# Point mutations in a minibinder against a flavin reductase-like protein

The target is a flavin reductase like domain-containing protein from Streptomycetaceae.

Target sequence: MTALTADTATTPVPGEAGVVEPAEFRQAMTRFATCVTVITARAGTRPVGCTATAVFSLTDHPPTLVVSLASHSGTLSAVRAAGTFAVNVLSWQQRDLVDRFSTLPAALRFDQVPHHTVHGAPVLEGTVTAVVCRVADCVPLDDHVLVSGRVLHTLTHDGATPLVHFARRPSTLEFPV

Starting binder: GKILLTFDELRPYLREKLKKRSDEQFNAVMRGAKTLQDQRGGDVELEAFKNVDDDINDDFFAQ

The structures and binding effects described here may be plausible, but all are computed and none is measured.

## D59→S

Binder mutation D59→S is far inferior to the starting design by the score. D59 hydrogen-bonds to target H144 and rests against it, whereas serine only grazes target S68, L69 and A70. A few distant contacts also shift, but losing the histidine is the likeliest cost.

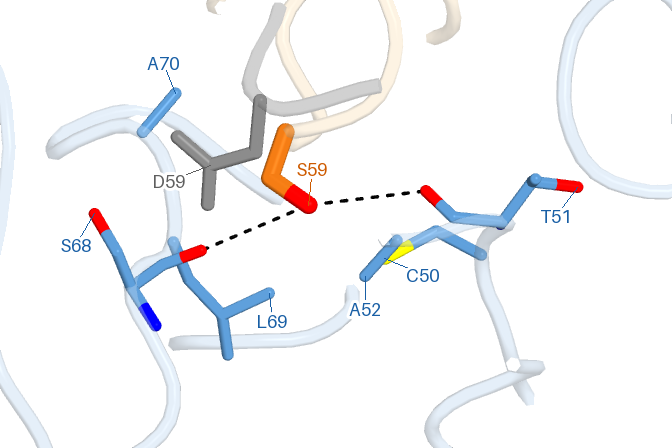
D59→S near target C50, T51 and S68 to A70, with the old binder laid onto the new pose (old side chain gray, new orange, target blue). These views use one predicted model apiece and draw its polar contacts as dashes; the discussion ignores those that don't recur across predictions.

## L36→W

This candidate scores level with the starting design, which remains the running best. In binder helix 2, L36 lies against target L104, L108 and D111. Tryptophan keeps both leucines, reaches target R100 and hydrogen-bonds to D111, so a large ring fits, although its extra contacts bring no predicted gain.

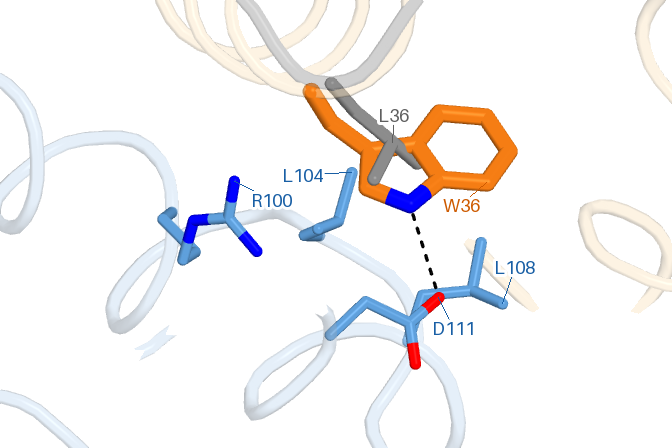
L36→W with target R100, L104, L108 and D111.

## F60→T

By the score, F60→T is far inferior to the running best. The phenyl ring in binder helix 4 sits among target V36, T51, T53, V98 and H165, and threonine retains only T51. The small side chain probably leaves this pocket underfilled, and binder neighbours D59 and F61 lose contacts too.

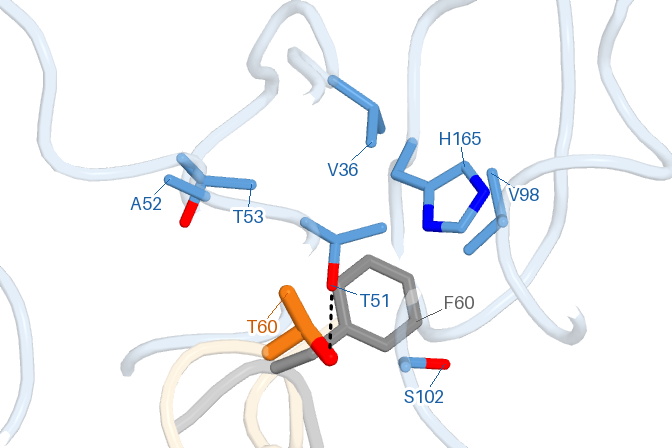
F60→T with target V36, T51, T53, V98 and H165.

## D55→E

D55→E leaves the score essentially unchanged and is not kept. In binder helix 3, D55 touches target P105, hydrogen-bonds to the backbone of A106 and makes a backbone hydrogen bond to R109. Glutamate trades the A106 bond for packing there and preserves the rest.

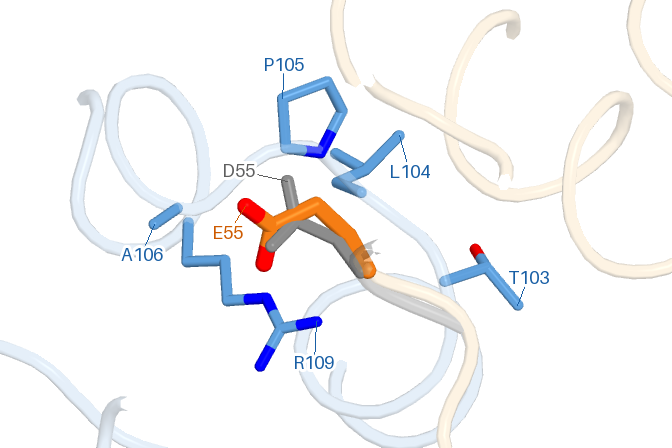
D55→E with target P105, A106 and R109.

## F61→V

The F61→V candidate is inferior by a wide margin. F61 covers target S102 and T103 and makes a backbone hydrogen bond to R168, while valine holds only S102. The ring may both supply contact surface and position the binder's backbone.

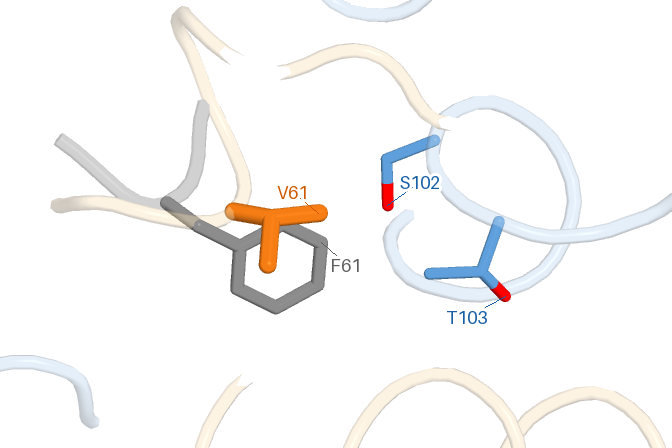
F61→V with target S102 and T103.

## D55→V

D55→V is inferior by the score. The backbone bond to target R109 survives, but the P105 contact and the A106 hydrogen bond disappear. Valine's side chain cannot accept a hydrogen bond and, unlike glutamate, offers no replacement packing, which may explain the difference.

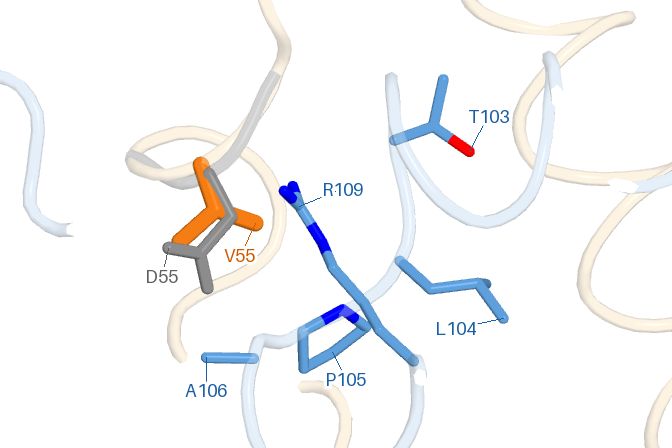
D55→V with target P105, A106 and R109.

## E24→Q

With E24→Q, the design is inferior to the running best. The salt bridge from binder helix 2 to target R168 becomes a simple contact, and binder F61 loses its bond to the same arginine. Since glutamine is similar in size, the missing charge is the probable cause.

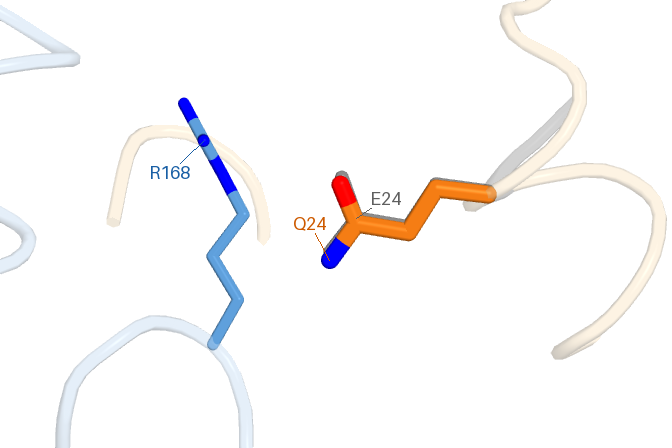
E24→Q with target R168.

## G32→A

G32→A is superior by the score and becomes the running best. Glycine in binder helix 2 scarcely reaches target D99 and L104, whereas alanine rests against both. The methyl group plausibly fills a small gap, and alanine's greater helix propensity may also help.

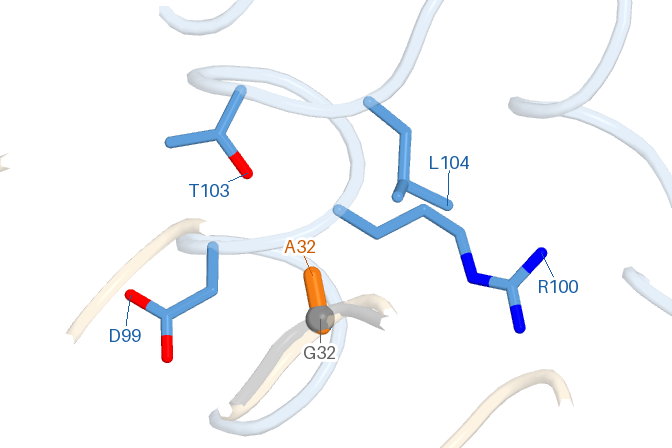
G32→A with target D99, R100, T103 and L104.

## F60→K

F60→K is far inferior to the running best, which now carries A32. F60 contacts target T51, T53, V98 and H165, but the lysine variant cannot be placed reliably, so its contacts are unknown. As with threonine, a polar replacement appears ill suited to the ring's pocket.

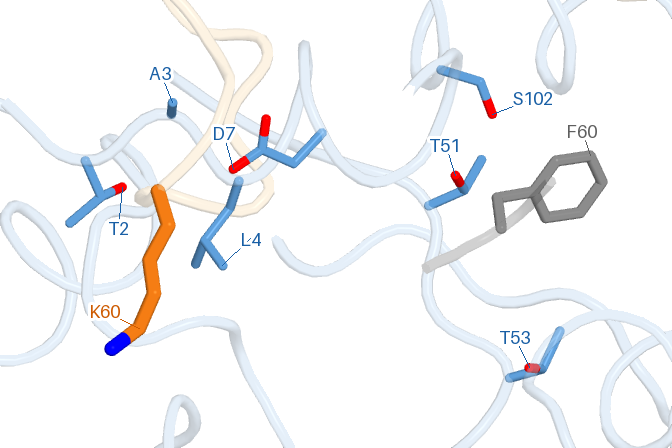
F60→K, with the variant laid onto the earlier design's pose, near target T51, T53 and S102.

## A48→F

The score is about the same with A48→F, and alanine stays. A48 in binder helix 3 touches target L108, and phenylalanine adds A107. That gain may be offset by binder F49 losing target L104 and binder D55 losing its bond to target A106.

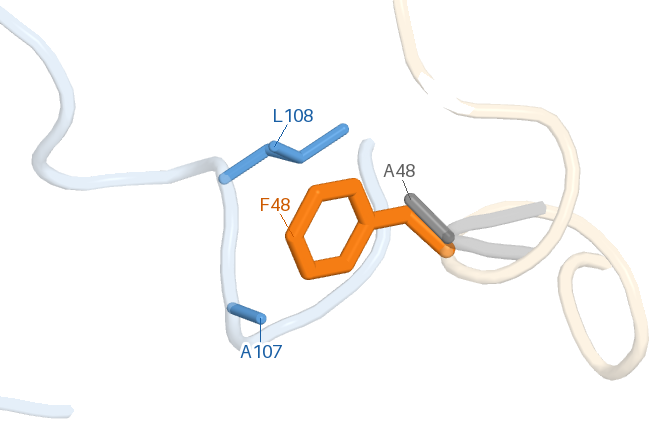
A48→F with target A107 and L108.

## N57→H

N57→H proves greatly inferior by the score. From a binder loop, N57 hydrogen-bonds to both the backbone and the side chain of target T51. Histidine keeps the packing and backbone pairing with target S102 and touches C50, but forms neither T51 bond. The amide's geometry seems to matter here.

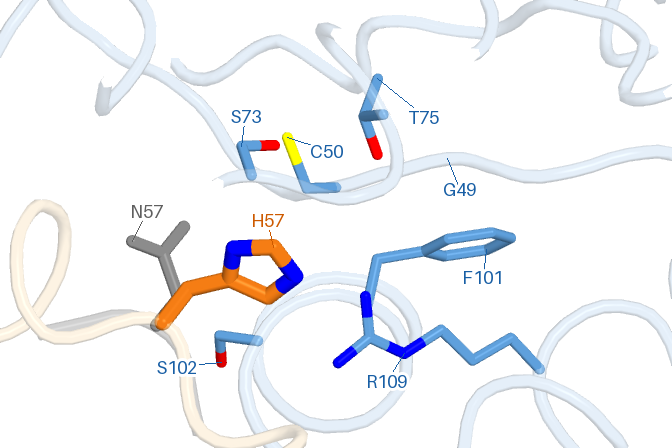
N57→H with target G49, C50, F101 and S102.

## V29→L

The V29→L candidate is superior by the score, so L29 joins A32 in the running best. Valine in binder helix 2 meets only target T103, while the longer leucine also reaches L104. Binder A28, D55 and I56 gain contacts with target D99, A106 and T103, respectively, although binder R31 loses its packing against D99. A closer overall fit may underlie the gain.

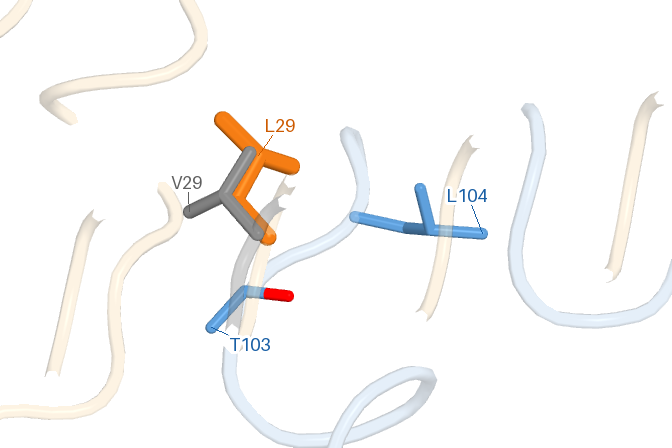
V29→L with target T103 and L104.

## I56→V

I56→V is inferior to the new running best. Binder loop residue I56 leans on target T103, but valine, one carbon smaller, only brushes S102 and T103. No other contact changes, which points to the lost packing.

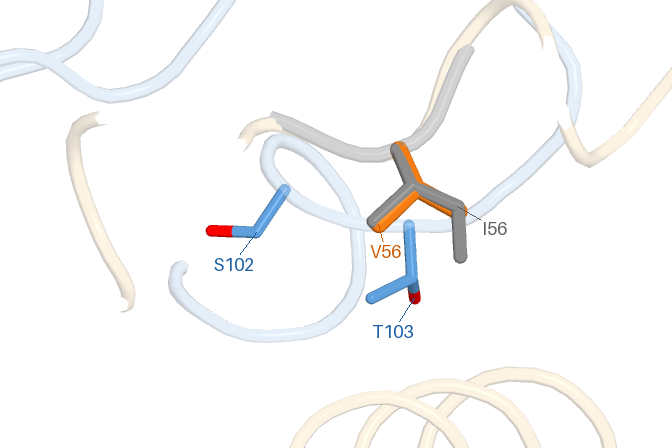
I56→V with target S102 and T103.

## V52→Q

By the score, V52→Q is inferior. Glutamine in binder helix 3 retains valine's contact with target P105 and adds a hydrogen bond to the T103 backbone. Among other shifts, however, binder N57 loses a bond to target T51 and binder D55 its packing against target A106, which may outweigh the gains.

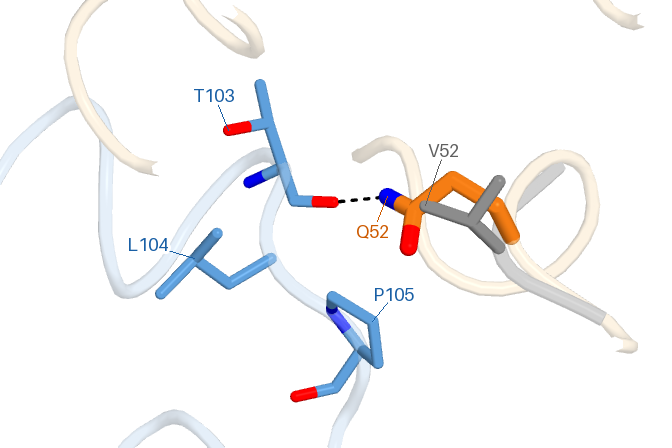
V52→Q with target T103, L104 and P105.

## D55→E with A32 and L29

In this background, D55→E again scores on a par with the running best and is not carried forward. Glutamate now reproduces all of aspartate's contacts with target P105, A106 and R109, suggesting that either acid serves.

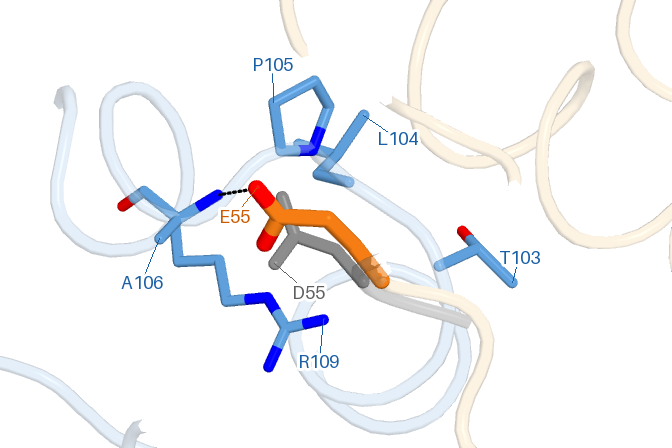
D55→E in the binder carrying A32 and L29, with target P105, A106 and R109.

## A48→D

A48→D makes no appreciable difference to the score and is not adopted. Aspartate touches target L108 just as alanine does. With small, aromatic and acidic residues scoring alike, this position is probably peripheral.

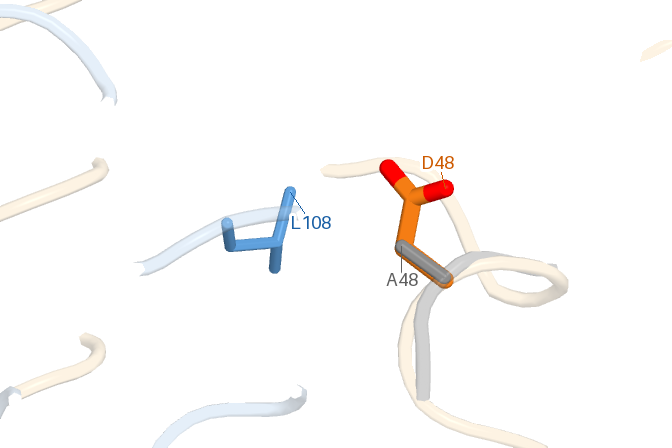
A48→D with target L108.

## A28→Q

A28→Q is far inferior by the score. Alanine in binder helix 2 sits against target D99, and glutamine adds a hydrogen bond to it and a contact with T103. Meanwhile, binder E24 loses its salt bridge to target R168, and binder F61 no longer packs against target S102 and T103. The longer side chain may displace these more valuable interactions.

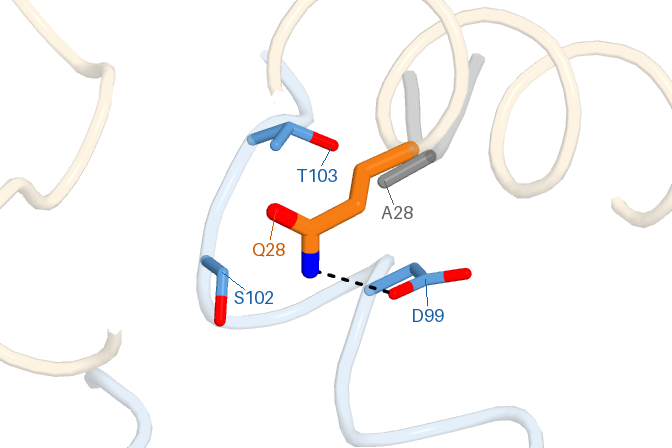
A28→Q with target D99, S102 and T103.

## Final design: G32→A and V29→L

The best design overall carries G32→A and V29→L. It is far superior to the starting design by the score, and its interface is predicted with confidence.

Final binder: GKILLTFDELRPYLREKLKKRSDEQFNALMRAAKTLQDQRGGDVELEAFKNVDDDINDDFFAQ

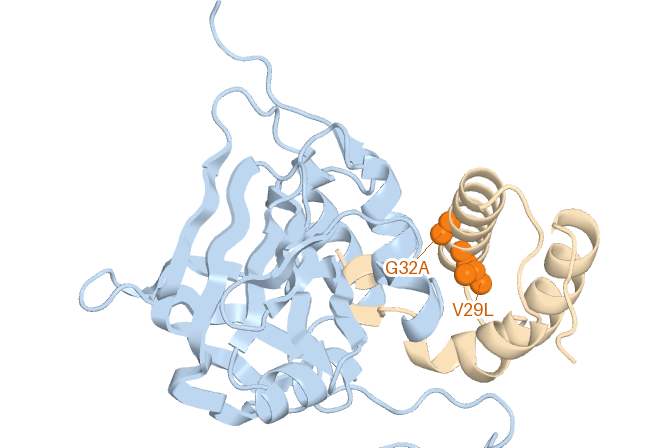
The final complex, with the target pale blue, the binder pale orange and the side chains of binder L29 and A32 as orange spheres.

## What the predictions favor

The predictions favor aromatic rings at binder positions 60 and 61, the first among target T51, T53, V98 and H165 and the second over target S102 and T103. They also favor specific polar partners: binder N57 for target T51, binder D59 for target H144, binder E24 for target R168, and either acid at binder position 55 beside target P105 and A106.

Along target D99 and T103 to P105, nonpolar side chains of matching size score best: alanine at binder positions 28 and 32, leucine at 29, valine at 52 and isoleucine at 56. Both predicted gains come from adding a single carbon against this surface. Binder positions 36 and 48 tolerate the replacements tried, without benefit.

The predictions disfavor removing either ring, disrupting the polar pairs, shortening binder I56, or placing glutamine at binder position 28 or 52, where a new hydrogen bond comes with the loss of established contacts elsewhere.